The surface this antibody Fv covers on ribosomal protein S16 from Vermamoeba vermiformis lies toward the target's C-terminus. It is a largely hydrophobic patch of helical leucines and isoleucines, bordered by serines, a short loop and the end of the chain. All structures and effects on binding described here come from computation, not experiment.

Target sequence: MPAKKIIIRFERIGRYKAPLYNVVVVKGNKKHHTKFYSKIGLYVPLYTNRFFFMNLKELSFWLSRGAQIRGRLSKLIINLLSFN

Starting binder: VH: DVQLQESGPSLVKPSQTLSLTCSVTGDSITNRSWSWIRKFPGNRLEYMGYVSKKGNTYYNPSLKSRISITRDTSKNQYYLDLNSVTTEDTATYYCANKDLEYWGQGTLVTVSA VL: DIVLTQSPATLSVTPGNSVSLSCRASQSVGTKLHWYQQKSHESPRLLIKYYLLRESGIPSRFSGSGSGTDFTLSINSVETEDFGMYFCQQSRTSPYTFGGGTKLEIK

Numbering runs sequentially along each chain. Binder residues are marked VH or VL, and every mutation is in VL.

In the starting model, CDR-L2 lies across the patch. VL Tyr50 rests on target Leu81 and Ser82, VL Leu52 on Leu59 and Leu63, and VL Leu53 on Ile77, Ile78 and Leu81. VL Arg54 hydrogen-bonds to the target backbone at Leu63 and Ala67, while VL Thr31 and Lys32 in CDR-L1 do so at Leu81 and Ser82, respectively. From the framework, VL Lys49, Ser60 and Ser63 touch target Ile78, Gly66 and Ser64, in that order.

Each variant is built on and compared with the baseline, the best design so far, beginning with this one.

## Variant 1: Y50S, L53Y, R54V

In silico, the affinity of the Y50S, L53Y, R54V variant declines relative to the baseline. VL Ser50 only grazes the target, VL Tyr53 leaves the leucine's partners for target Leu63, and VL Val54 cannot make the arginine's hydrogen bonds. The binder shifts, bringing VH Asp99 and Leu100 onto target Phe83 and pulling VL Thr31 off target Leu81. These new contacts apparently do not repay the losses.

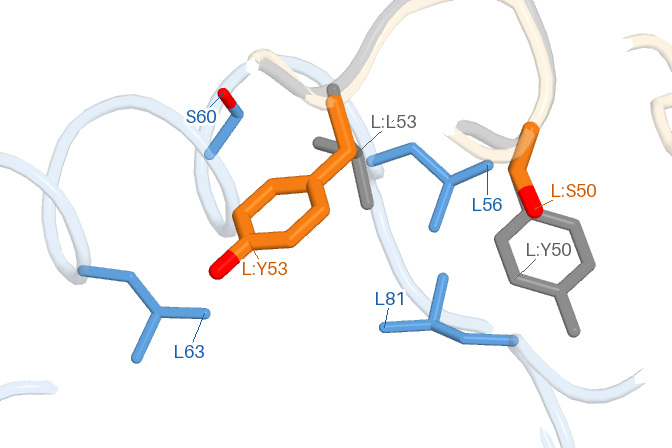
VL L53Y and Y50S near target Leu56, Leu63 and Leu81, with the old binder overlaid on the new pose, old side chains gray, new ones orange and target residues blue. In every panel, a dashed line is a polar contact in that particular model; a bond that most other predictions lack is treated as absent in the text.

## Variant 2: Y50R, Y51F, R54Y

Together, Y50R, Y51F and R54Y are predicted to destabilize the complex greatly. No reliable binding geometry emerges, so new contacts cannot be read. Putting a charge beside target Leu81 and removing the hydrogen bonds of VL Arg54 are both plausible costs.

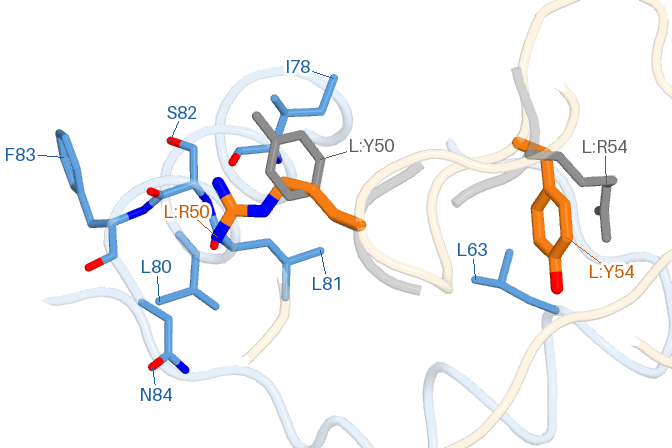
VL Y50R and R54Y, overlaid on the baseline pose, with target Leu63, Leu81 and Ser82.

## Variant 3: L53P

The expectation is that L53P weakens binding. VL Leu53 lies against target Ile77, Ile78 and Leu81, whereas the proline variant cannot be placed with confidence. Proline has less reach and restricts the backbone, which may distort CDR-L2.

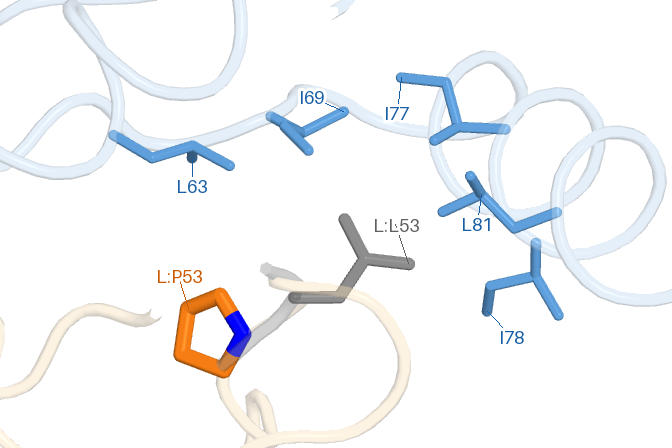
VL L53P, overlaid on the baseline pose, with target Ile77, Ile78 and Leu81.

## Variant 4: L52Y

With L52Y, predicted affinity for the target falls sharply. The contacts of VL Leu52 with target Leu59 and Leu63 give way to an uncertain pose. A broad, rigid ring with a polar tip probably fits poorly against these helical leucines.

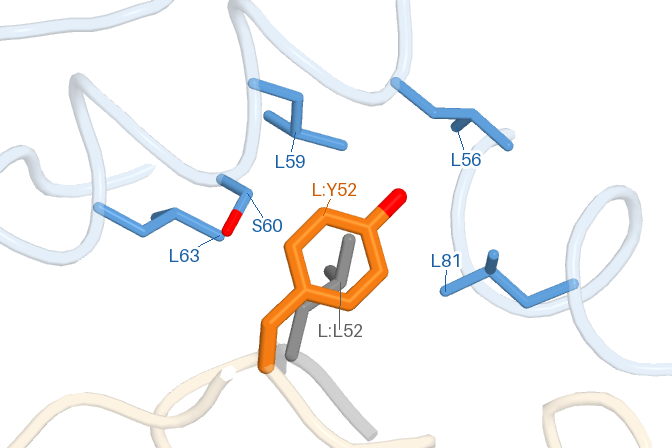
VL L52Y with target Leu56, Leu59, Ser60 and Leu63.

## Variant 5: Y50W, L53A, R54Q

For Y50W, L53A and R54Q combined, computed affinity drops far below the baseline, and the model finds no dependable arrangement. Tryptophan adds bulk by target Leu81, alanine removes most of a hydrophobic side chain, and glutamine lacks arginine's reach and charge. Their separate effects cannot be told apart.

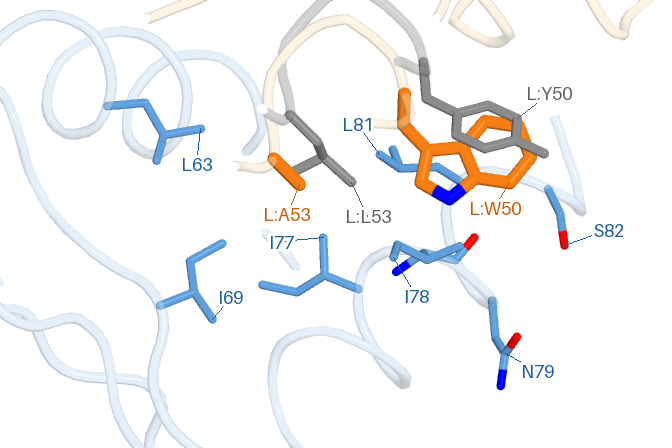
VL Y50W and L53A with target Ile77, Ile78, Leu81 and Ser82.

## Variant 6: L52M

The L52M mutation is predicted to stabilize the complex. VL Met52 keeps the leucine's contacts with target Leu59 and Leu63 and extends to Leu56 and Ser60. Long, unbranched and flexible, methionine can probably follow the helix surface in a way that tyrosine cannot.

Elsewhere, VL Arg92 gains a hydrogen bond to the backbone of target Asn84, and VL Ser60 leaves target Gly66. L52M is carried forward into the new baseline.

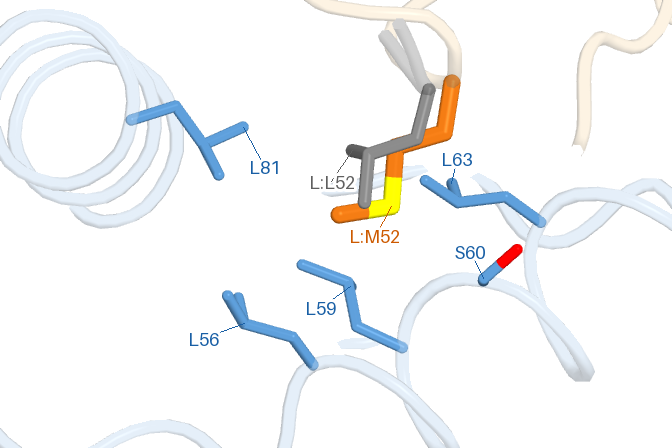
VL L52M with target Leu56, Leu59, Ser60 and Leu63.

## Variant 7: K32H, K49Y, M52S

The set K32H, K49Y and M52S is expected to weaken binding greatly, and it yields no trustworthy pose. Serine is too small to cover the helix as VL Met52 does. The variant also replaces VL Lys32, which bonds to target Ser82, and VL Lys49, which leans on Ile78, so the cause may be shared.

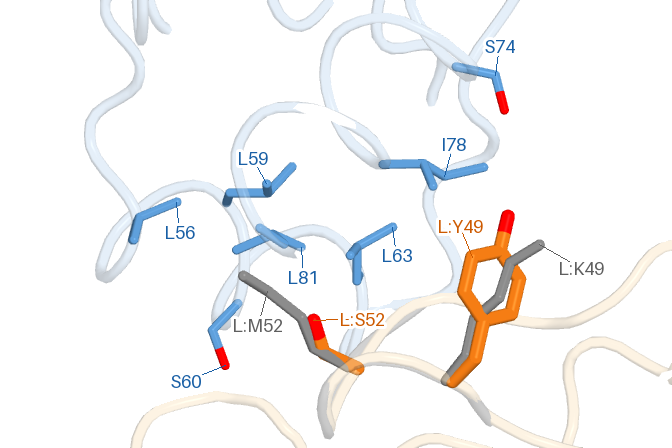
VL M52S and K49Y, overlaid on the baseline pose, with target Leu59, Leu63 and Ile78.

## Variant 8: L53I

With L53I, predicted affinity stays about where it was. VL Ile53 keeps target Leu81 but loses Ile77 and Ile78. The contacts do not explain why this costs so little, though the side chain remains the same size and hydrophobic. The baseline keeps leucine.

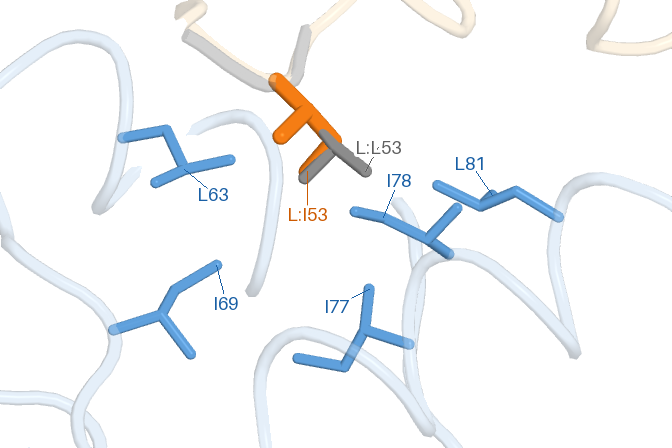
VL L53I with target Ile77, Ile78 and Leu81.

## Variant 9: K49L, M52F, R54K

In silico, K49L, M52F and R54K together leave affinity far below the baseline. The binder's placement becomes uncertain. Phenylalanine at VL 52 may share tyrosine's difficulty, and lysine at VL 54 keeps the charge but lacks the forked guanidinium group suited to bridging backbone carbonyls. Neither is isolated here.

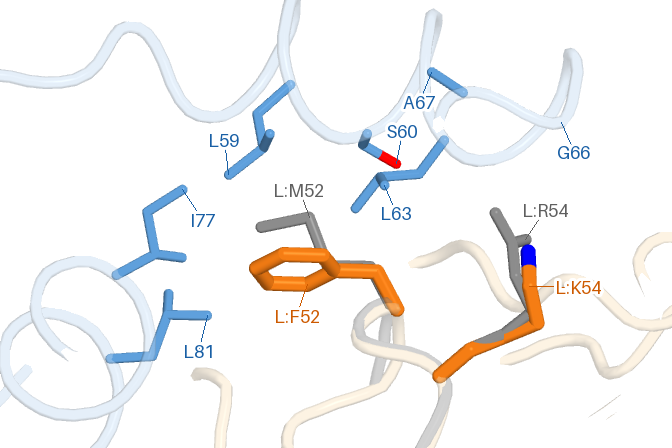
VL M52F and R54K, overlaid on the baseline pose, with target Leu59, Leu63 and Ala67.

## Variant 10: L53P

On the baseline carrying VL Met52, L53P is predicted to destabilize the complex severely. Again the leucine's packing against target Ile77, Ile78 and Leu81 is replaced by an unresolved pose. Since isoleucine is tolerated, proline's short ring or backbone constraint is the likely problem.

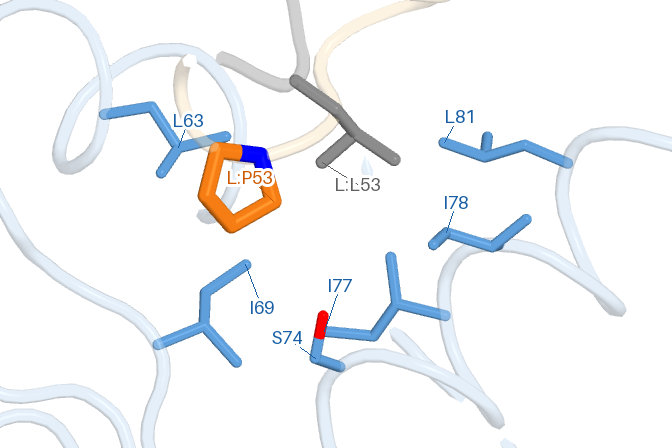
VL L53P, overlaid on the baseline pose, with target Ile77, Ile78 and Leu81.

## Variant 11: Y50W

Binding is expected to weaken with Y50W alone. VL Trp50 touches target Leu81 and Ser82 just as tyrosine does, and VL Ser60 regains target Gly66. The contacts do not account for the decline; perhaps the larger ring simply fits less comfortably.

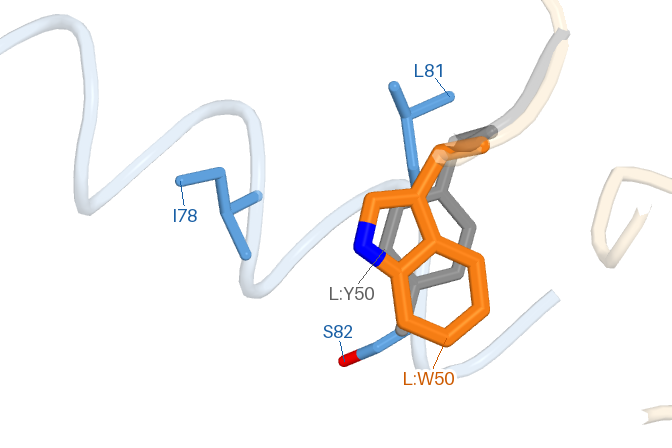
VL Y50W with target Ile78, Leu81 and Ser82.

## Variant 12: K32R, Y51F, L53I

With K32R, Y51F and L53I, modelled affinity falls. VL Arg32 keeps the backbone hydrogen bond to target Ser82 but no longer packs against it. VL Phe51 loses the tyrosine's faint touch on target Leu56, and VL Ile53 holds Ile78 and Leu81 but not Ile77. Because L53I alone is neutral, suspicion falls on the other mutations or the combination.

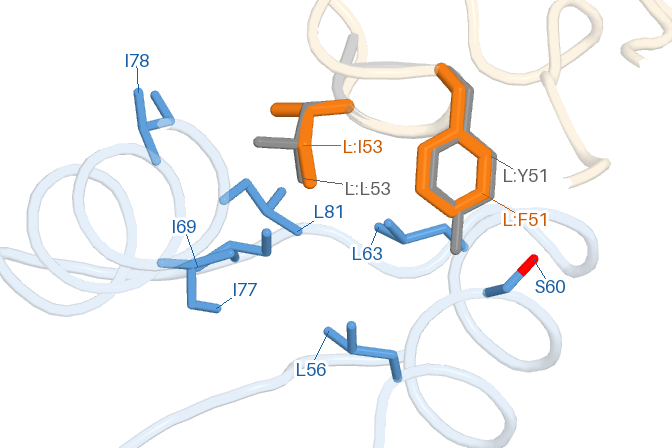
VL L53I and Y51F with target Leu56, Ile78 and Leu81.

## Variant 13: G30R, L53I, S94L

The computed affinity of the G30R, L53I, S94L variant improves over the baseline. VL Arg30 reaches target Asn84, where glycine made no lasting contact, although VL Arg92 loses its hydrogen bond there. VL Ile53 sits on target Ile78 and Leu81, giving up Ile77. VL Leu94, in CDR-L3, stays off the target like the serine before it.

The added contact at the target's C-terminus is a plausible source of the gain, but no variant tests G30R alone. All three mutations enter the baseline.

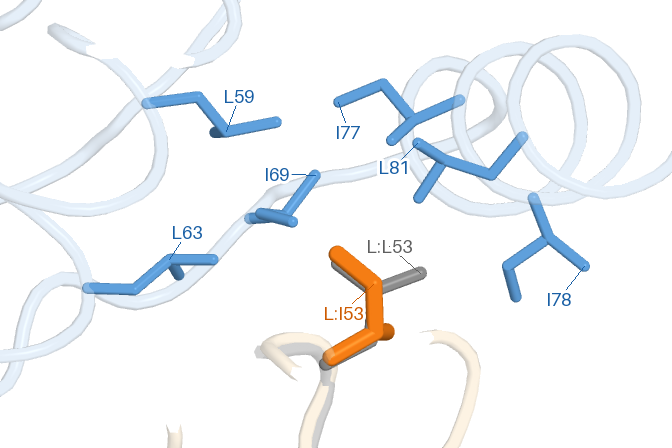
VL L53I with target Ile77, Ile78 and Leu81.

## Variant 14: K32F, M52F, R54I

Combining K32F, M52F and R54I is predicted to destabilize the complex heavily, leaving no credible pose. The new side chains at VL 32 and 54 cannot hydrogen-bond to the target backbone. A rigid ring also replaces VL Met52, which in this baseline reaches target Leu81 as well.

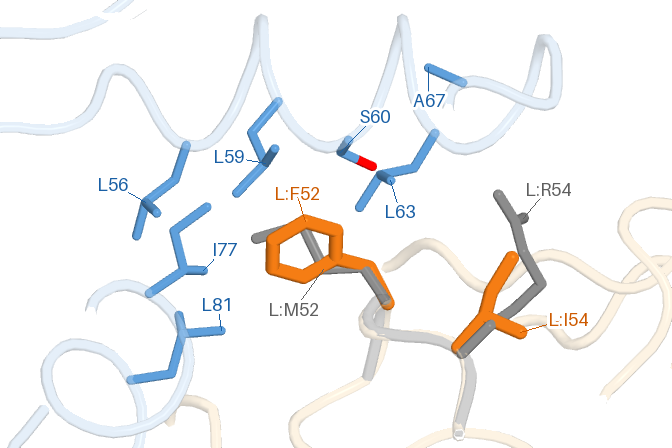
VL M52F and R54I, overlaid on the baseline pose, with target Leu59, Leu63, Ala67 and Leu81.

## Variant 15: R30I, I53V, R54Q

The prediction is that R30I, I53V and R54Q weaken binding greatly. VL Ile30 still meets target Asn84, but the shorter VL Val53 keeps only Ile78, and VL Gln54 forms no steady contact. VL Met52 also slips off target Leu81. Thinner packing and lost hydrogen bonds probably both contribute.

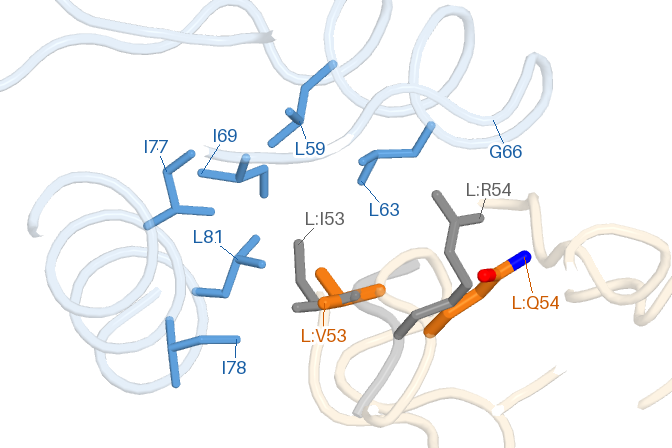
VL I53V and R54Q with target Leu63, Gly66, Ile78 and Leu81.

## Variant 16: R54G

With R54G, predicted affinity falls. The hydrogen bonds to target Leu63 and Ala67 disappear, VL Met52 loses target Leu81, and VL Ile53 loses Ile78. This single mutation suggests that the arginine both grips the target and helps seat its hydrophobic neighbours, though glycine's flexibility may also loosen the loop.

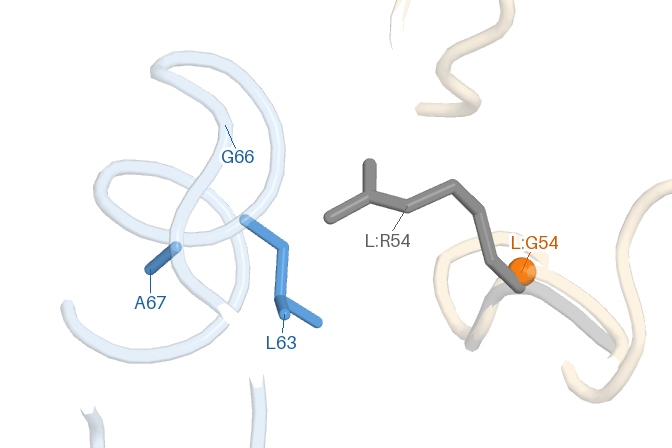
VL R54G with target Leu63, Gly66 and Ala67.

## Variant 17: R30T

In silico, the R30T variant's affinity is on par with the baseline. VL Thr30 lies against target Asn84 as arginine does, so neither length nor positive charge seems necessary here. The baseline keeps arginine.

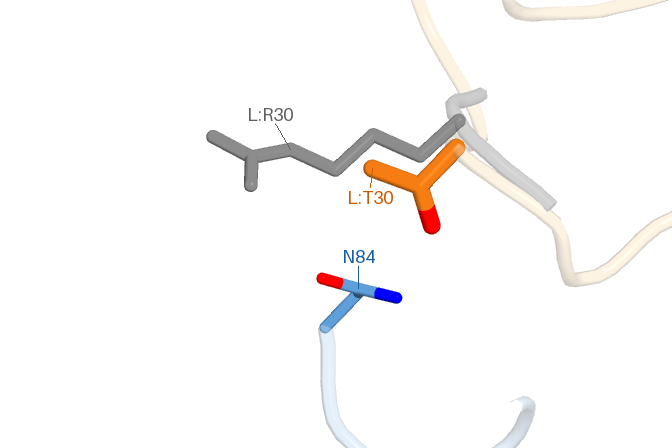
VL R30T with target Asn84.

## Variant 18: Y50E, M52Y, R54L

Y50E, M52Y and R54L together are predicted to destabilize the complex strongly, and the binder has no well-defined position. Glutamate brings a charge to where VL Tyr50 covers target Ile78, Leu81 and Ser82. Tyrosine at VL 52 was already unfavorable alone, and leucine at VL 54 cannot replace the hydrogen bonds.

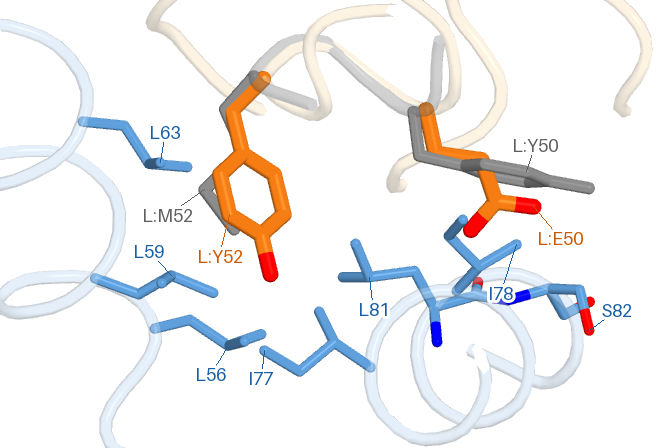
VL M52Y and Y50E, overlaid on the baseline pose, with target Leu59, Leu63, Ile78 and Leu81.

## The resulting design

The best design overall is variant 13, carrying VL G30R, L52M, L53I and S94L. It is predicted to bind far better than the starting design, with moderate confidence in the modelled interface.

Final binder: VH: DVQLQESGPSLVKPSQTLSLTCSVTGDSITNRSWSWIRKFPGNRLEYMGYVSKKGNTYYNPSLKSRISITRDTSKNQYYLDLNSVTTEDTATYYCANKDLEYWGQGTLVTVSA VL: DIVLTQSPATLSVTPGNSVSLSCRASQSVRTKLHWYQQKSHESPRLLIKYYMIRESGIPSRFSGSGSGTDFTLSINSVETEDFGMYFCQQSRTLPYTFGGGTKLEIK

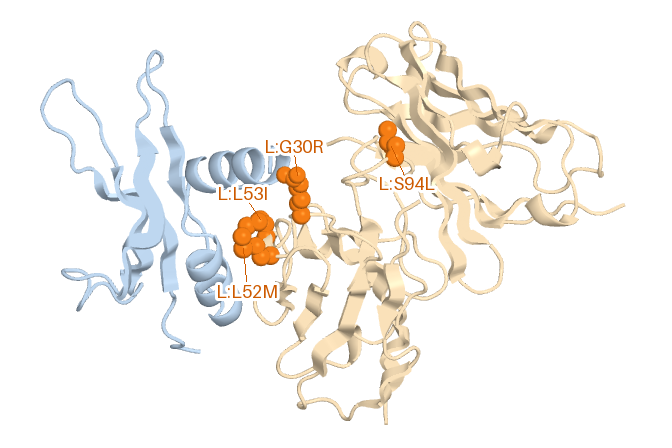
The whole final complex, with the target pale blue, the binder pale orange and side chains that differ from the start as orange spheres.

The predictions favor a hydrophobic CDR-L2 centre held between hydrogen bonds to the target backbone. At VL 52 they favor flexible methionine, spanning target Leu56, Leu59, Ser60, Leu63 and Leu81. At VL 53, leucine or isoleucine suits target Ile78 and Leu81, and at VL 50 tyrosine does better than tryptophan.

On one flank, they favor arginine at VL 54 for the backbone of target Leu63 and Ala67; every variant replacing it fares worse. On the other, the final model retains VL Thr31 and Lys32 bonded to target Leu81 and Ser82, though neither was tested alone. At VL 30, arginine and threonine serve about equally against target Asn84.

The clearest things to avoid are tyrosine at VL 52, proline at VL 53 and losing VL Arg54. Phenylalanine or serine at VL 52 and charges at VL 50 also look unfavorable, but that evidence comes only from combined mutations.